# Side-chain replacements in a minibinder against head fiber protein

Target, head fiber protein: MSYNTKNYTEQGGEKTVIGGVLEIKEGASVMGLPVAENQADSTATDVAGLVTDFNALLAKLKAAGLMEAD

Starting design, a 91-residue minibinder with three helices: SSPEEELARALLRMAVAAVLVSLNGAVRAAQALIASNASRATPKAITYAILAGMRSDVKTLLTFARDPKDRARLRKLLRKFQKGMEQVANS

Co-folded model of the target and the binder:
Amino acid sequence: MSYNTKNYTEQGGEKTVIGGVLEIKEGASVMGLPVAENQADSTATDVAGLVTDFNALLAKLKAAGLMEAD
Amino acid sequence: SSPEEELARALLRMAVAAVLVSLNGAVRAAQALIASNASRATPKAITYAILAGMRSDVKTLLTFARDPKDRARLRKLLRKFQKGMEQVANS
Repeated sequence: MSYNTKNYTEQGGEKTVIGGVLEIKEGASVMGLPVAENQADSTATDVAGLVTDFNALLAKLKAAGLMEAD
Repeated sequence: SSPEEELARALLRMAVAAVLVSLNGAVRAAQALIASNASRATPKAITYAILAGMRSDVKTLLTFARDPKDRARLRKLLRKFQKGMEQVANS
């Protein structure tokens, strides 16, 4: 293990740090994640999905006090 | 379907893809803003910019969306963003 790299696993194996790029190549499987990383970033495929995600962001801004709650 | 309808659907699909990229950027900017110290001098300006970007995205979708239900959803959302921008500007 080397702490001079952007990507490393800490001693004991409980923490892995990705400070650089993690590439998941085509055909690879990732297990144990609650949502695939690409799906979390690209959940909308149509207008209705985008509207849902826009409303969710708006709600987040209101909850943080950055804009007034209705 | 007609060639005009096929073109309209293709343009909408391209707009959705572009807006999705923009929305994901806005989410990251908002998360960074929320994580920052609230005492910083520009949180209102950044919030306004995020809302303006989302309003621009909605206007883009309205240019190409043809489904009446989608258009109604987008118009409602447009009003929400405009109201939010006015509130932030006046606060």

The site lay mainly along a helical stretch of the target, where Val47, Leu50, Val51, Phe54, Leu57 and Leu58 formed a hydrophobic strip. A largely polar loop, Asn38 to Asp46, led into the helix, and a tail carrying Leu66, Met67, Glu68 and Asp70 followed it. All structures and outcomes here were predicted by computation, and none was measured. Each trial made one replacement in the baseline, the best design up to that point.

1. Gln87 to Glu, in binder helix 3, left the ranking about where it was. The replacement traded an amide for a carboxylate of similar shape, but neither version could be placed reliably on the target, so there were no contacts to interpret. The starting design remained the baseline.

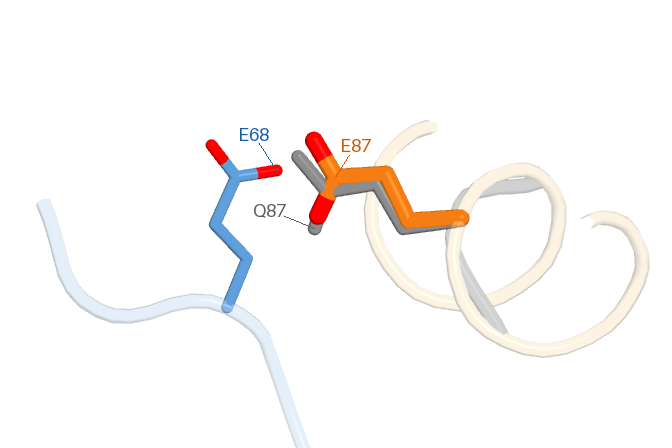
Gln87 to Glu near target Glu68, with the old binder superposed on the new pose, the old side chain in gray, the new in orange and the target in blue. In every panel, a dashed line is a polar contact in that particular model; the discussion ignores those that don't recur across predictions.

2. Leu51 to Ser, in helix 2, ranked worse and was dropped. The binding mode was uncertain before and after. Serine offers less hydrophobic surface than leucine and is a poorer helix former, and either property might have mattered.

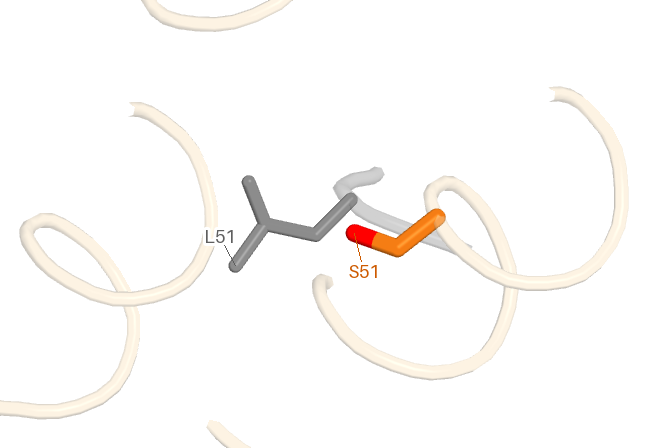
Leu51 to Ser, with the old binder overlaid on the new pose and no target residue near enough to draw.

3. Pro3 to Glu, at the start of helix 1, was predicted to be neutral, and proline stayed. Both residues are usually comfortable in a first helical turn, and neither gave a trustworthy model of the complex.

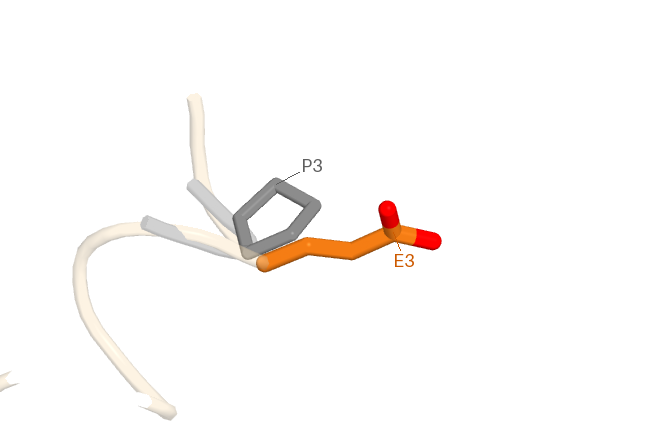
Pro3 to Glu, with no target residue within drawing distance.

4. Leu23 to Glu, in helix 1, came out behind in the prediction and was set aside. Putting a charge on a hydrophobic face can be costly, but with neither binder convincingly docked, that explanation was only a guess.

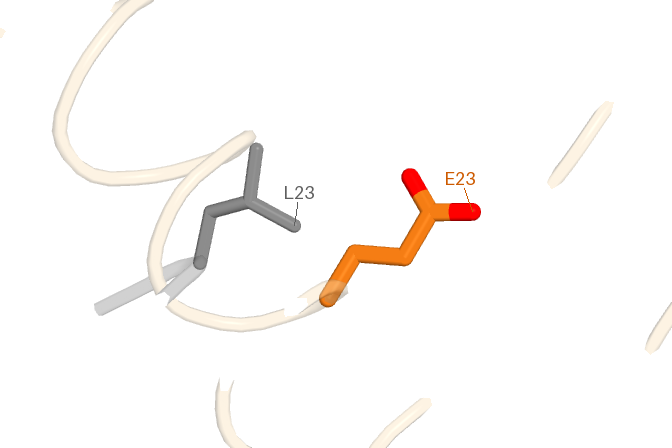
Leu23 to Glu, with the old binder fitted onto the new pose and no target residue nearby.

5. Val16 to Ile, also in helix 1, was predicted to be deleterious, so the starting design stood. The side chain kept its beta branch and grew by one carbon. The placement on the target remained unresolved and offered no explanation.

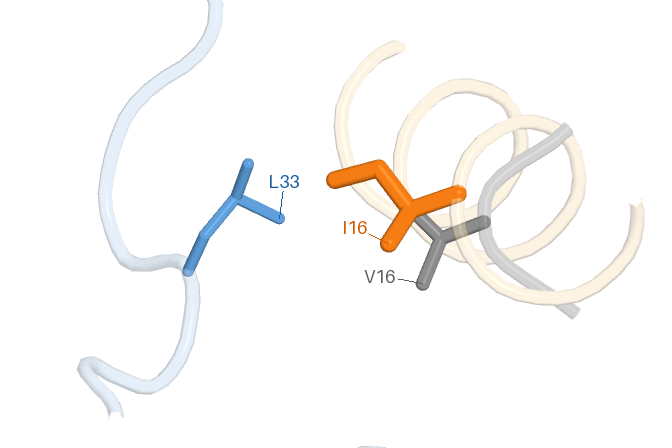
Val16 to Ile beside target Leu33, with the old binder superposed on the new pose.

6. Leu20 to Arg, in helix 1, ranked better and became the baseline. Where the leucine design had no dependable placement, Arg20 lay against target Ser42 and Thr43 and hydrogen-bonded to the backbone of Ala44. Loops often leave backbone carbonyls exposed, and arginine can donate hydrogen bonds to them as leucine cannot. That polar anchor plausibly helped set the binder's position.

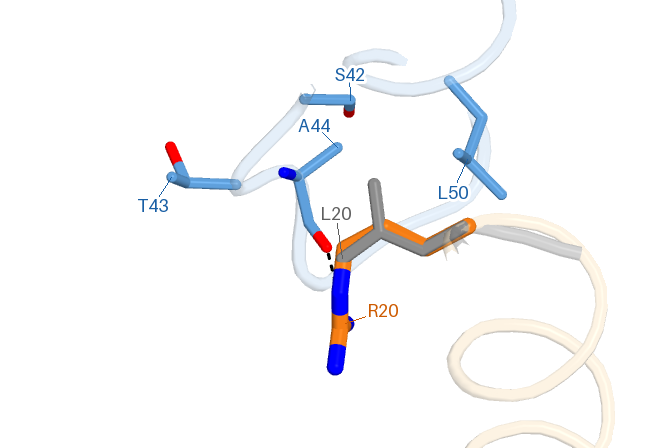
Leu20 to Arg among target Ser42, Thr43, Ala44 and Leu50, with the old binder overlaid on the new pose.

7. With Pro43 to Arg, early in helix 2, predicted affinity rose sharply, and the replacement was carried forward alongside Arg20. Proline had only grazed target Leu66, whereas arginine packed against it. The long aliphatic stem of arginine probably supplied reach that the proline ring lacked. Removing proline's backbone restraint may also have helped, and this trial could not separate the two effects.

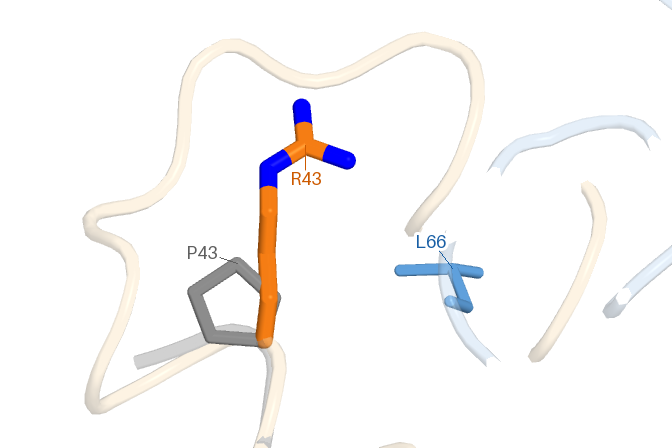
Pro43 to Arg next to target Leu66, with the old binder fitted onto the new pose.

8. Leu23 to Met, in helix 1, was predicted to destabilize the complex, and leucine was retained. Both side chains rested on target Asp53 and Phe54, so the contacts alone did not explain the loss. Since glutamate had also fared worse here, the position seemed to prefer compact, branched leucine to a more flexible chain, whether charged or hydrophobic.

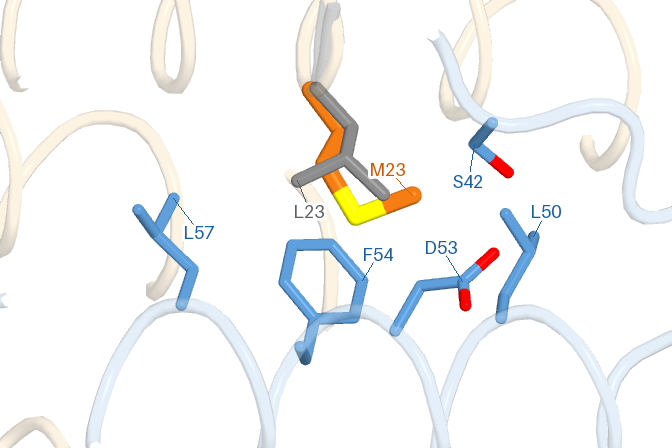
Leu23 to Met amid target Ser42, Leu50, Asp53, Phe54 and Leu57.

9. Asn37 to Gln, in the loop after helix 1, made no appreciable difference to the ranking and was not kept. Neither amide held a consistent contact with the target in these models, so the extra methylene apparently had nothing to engage.

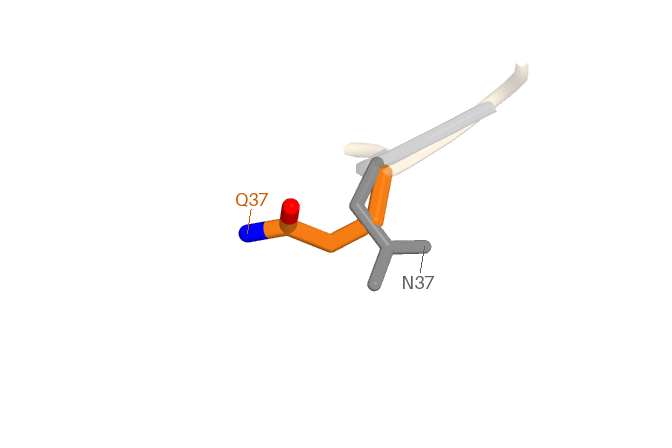
Asn37 to Gln, with the old binder superposed on the new pose and no target residue close enough to show.

10. Gln31 to Asp, in helix 1, came out level with the baseline, which stayed as it was. Aspartate preserved the packing against target Asn38 and the hydrogen bond to the Gln39 backbone, and it added a salt bridge to Lys60. The ion pair may have merely repaid the cost of desolvating the charges, or of placing aspartate in a helix.

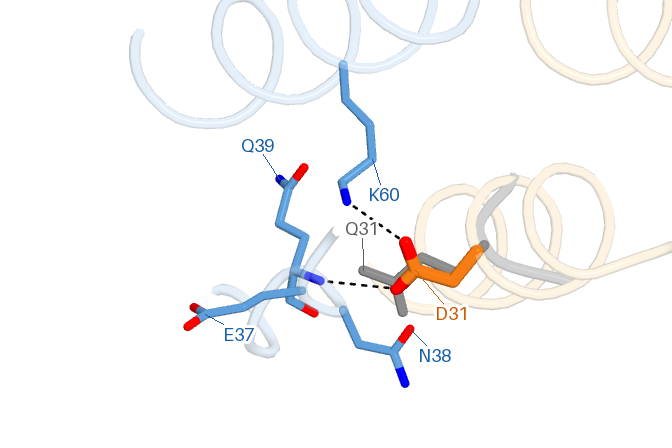
Gln31 to Asp with target Glu37, Asn38, Gln39 and Lys60.

11. Predicted affinity fell with Leu74 to Phe, in helix 3, and the replacement was discarded. Leucine had contacted target Val47, and the ring reached Val51 as well. Elsewhere, binder Val58 gained contact with target Phe54, but binder Val16 parted from target Thr45 and binder Asp57 from Phe54. The larger side chain appeared to have shifted the fit, gaining local packing at the expense of the wider interface.

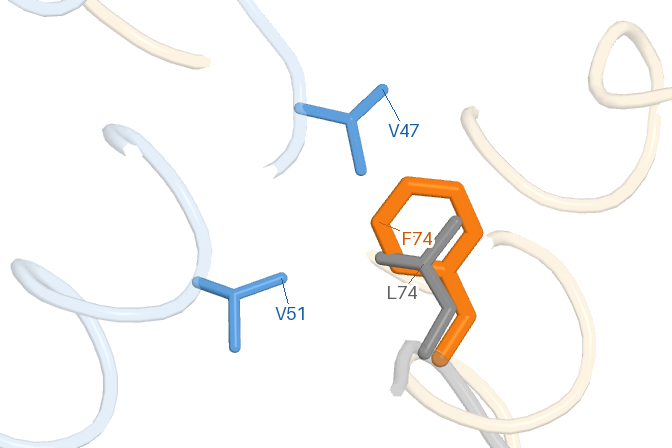
Leu74 to Phe beside target Val47 and Val51.

12. Val27 to Ile, in helix 1, was predicted to stabilize the complex and joined Arg20 and Arg43 in the baseline. Isoleucine met the same target residues as valine, Gln39 in the loop and Leu57 on the helix. With no new partner involved, the likeliest reading was that the added carbon filled the space between them more completely.

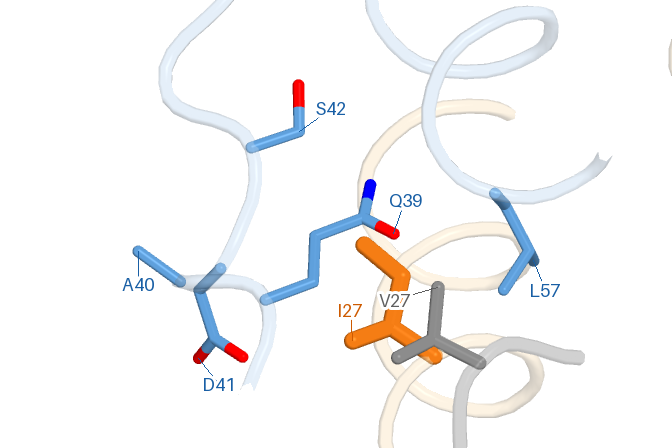
Val27 to Ile with target Gln39, Ala40, Asp41, Ser42 and Leu57.

13. Phe81 to Ile, in helix 3, ranked about the same, so phenylalanine stayed. The ring had spanned target Phe54 and Leu58, while isoleucine held only Leu58. Binder Met54, Arg73 and Leu74 picked up contacts with target Leu58, Ala48 and Val51, respectively, and binder Gln31 lost its packing against target Gln39. These gains and losses may have roughly cancelled.

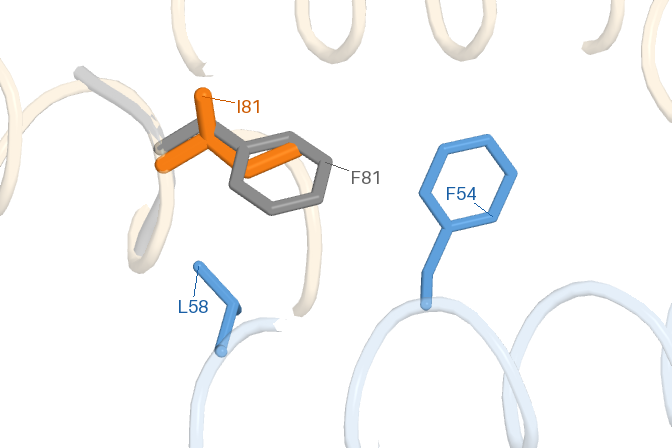
Phe81 to Ile next to target Phe54 and Leu58.

14. Arg55 to Glu, in helix 2, was neutral in the prediction and was not adopted. Neither residue engaged the target steadily, which probably explained why a full charge reversal was tolerated. The packing of binder Gln31 against target Gln39 disappeared again without evident cost.

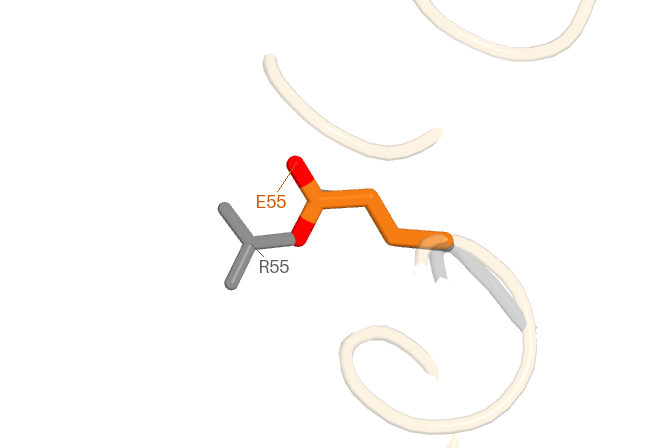
Arg55 to Glu, with no target residue near enough to appear.

15. Val58 to Ala, in helix 2, came out neither ahead nor behind, leaving the baseline unchanged. Valine had only brushed target Phe54, and alanine made no lasting contact, so presumably little was given up. Binder Arg73 gained packing against target Ala48, while binder Gln31 lost its packing against target Gln39.

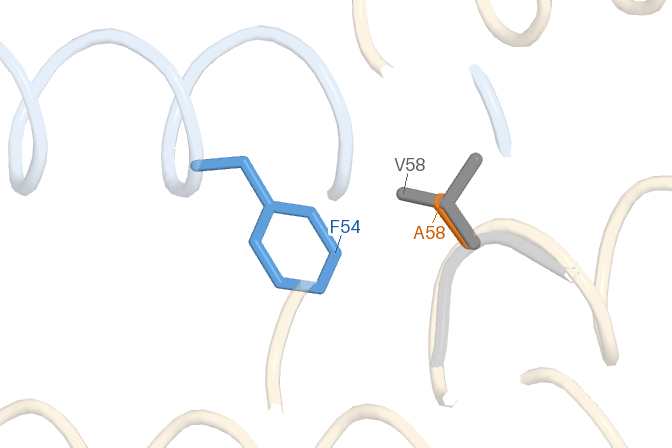
Val58 to Ala near target Phe54.

16. Ala65 to Ser, in the loop between helices 2 and 3, had essentially no predicted effect, and alanine was kept. Both small side chains made only glancing contact with target Val47, which offered no side-chain partner for a hydroxyl. Binder Gln31 once more stopped packing against target Gln39, suggesting that this contact was marginal.

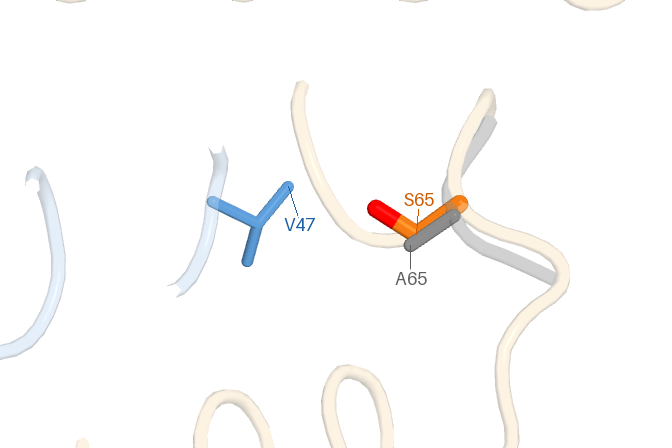
Ala65 to Ser near target Val47.

17. Gln87 to Lys, in helix 3, ranked on a par with the baseline and was not carried forward. Glutamine had lain against target Glu68 and hydrogen-bonded to it, whereas lysine formed a salt bridge with Asp70. One polar interaction with the acidic tail had apparently been exchanged for another of similar worth.

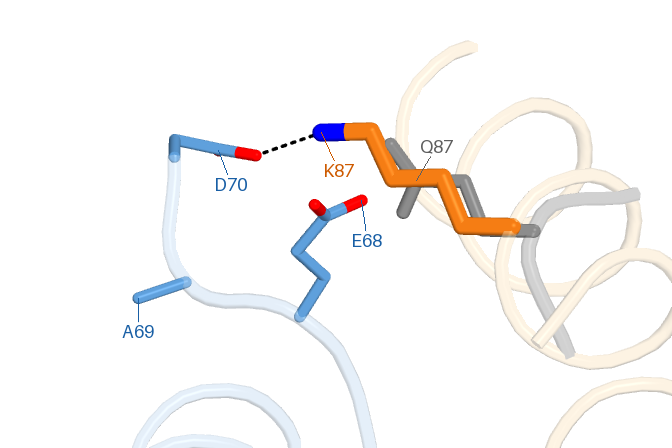
Gln87 to Lys alongside target Glu68, Ala69 and Asp70.

18. Met54 to Tyr, in helix 2, was predicted to be strongly deleterious and was rejected. Both residues contacted target Phe54 and Leu57. With tyrosine, however, binder Asp57 lost its contact with Phe54, binder Gln87 its hydrogen bond to target Glu68, and binder Gln31 its packing against target Gln39, while binder Arg73 gained target Ala48. A rigid ring with a polar tip probably fitted poorly where methionine could bend around the hydrophobic strip, disturbing the interface well beyond that spot.

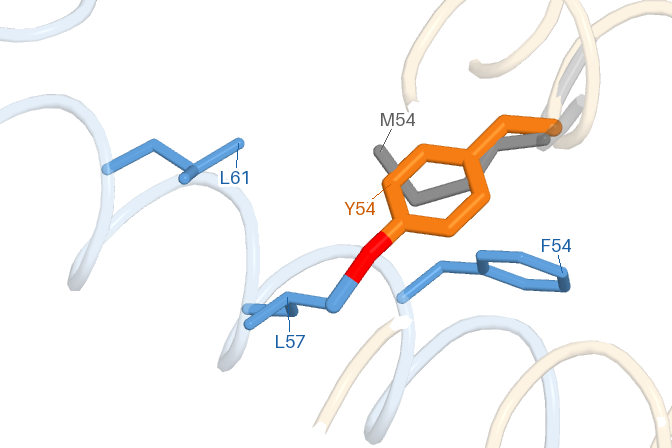
Binder Met54 to Tyr against target Phe54, Leu57 and Leu61.

19. Asn37 to His, in the loop after helix 1, left predicted affinity about unchanged, and asparagine stayed. In this baseline, unlike that of trial 9, Asn37 touched target Ala28 and hydrogen-bonded to its backbone. Histidine kept neither interaction, and binder Gln31 lost its packing against target Gln39. The loop contact therefore seemed to contribute little.

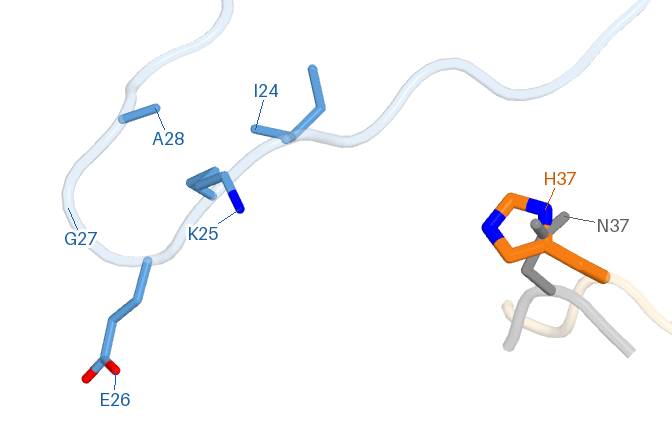
Asn37 to His with target Ile24, Lys25, Glu26, Gly27 and Ala28.

The best design overall came from trial 12 and combined Leu20 to Arg, Pro43 to Arg and Val27 to Ile. It ranked far better than the start, and its interface was predicted with confidence.

Final design: SSPEEELARALLRMAVAAVRVSLNGAIRAAQALIASNASRATRKAITYAILAGMRSDVKTLLTFARDPKDRARLRKLLRKFQKGMEQVANS

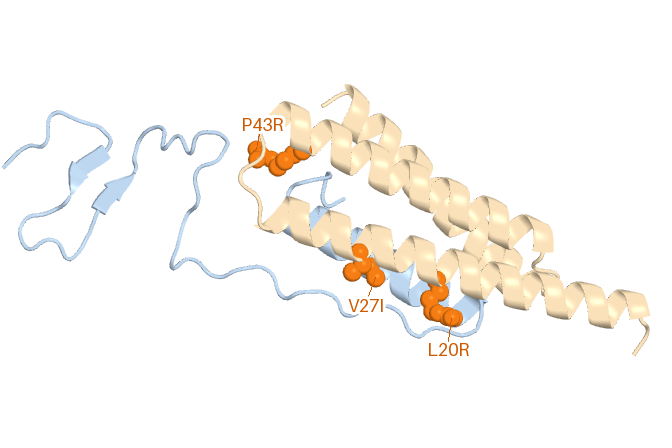
The whole final complex, with the target in pale blue, the binder in pale orange and the side chains that differ from the start as orange spheres.

Taken together, the predictions favored a closely fitted hydrophobic face against the target helix. Binder Val16, Val19, Leu23, Ile27, Met54, Leu61, Leu74, Leu77 and Phe81 covered the strip from target Val47 to Leu58, with target Phe54 at its center. Among the variants tried, the preferred side chains were leucine at 23 and 74, isoleucine at 27 and flexible methionine at 54, while 81 accepted either phenylalanine or isoleucine. Positions 19, 61 and 77 were never varied, so their roles rested on modelled contacts alone.

On either side of that core, the predictions favored side chains with reach: arginine at binder position 20 to hydrogen-bond to the target's loop backbone, and arginine at 43 to pack against target Leu66. Binder Asn24, Arg28 and Gln31 made further polar contacts along the same target loop. New salt bridges from binder positions 31 and 87 brought no predicted gain, nor did changes at the peripheral positions 37, 55, 58 and 65. The predictions disfavored isoleucine at 16, glutamate or methionine at 23, serine at 51, and aromatic bulk at 74 and, above all, at 54.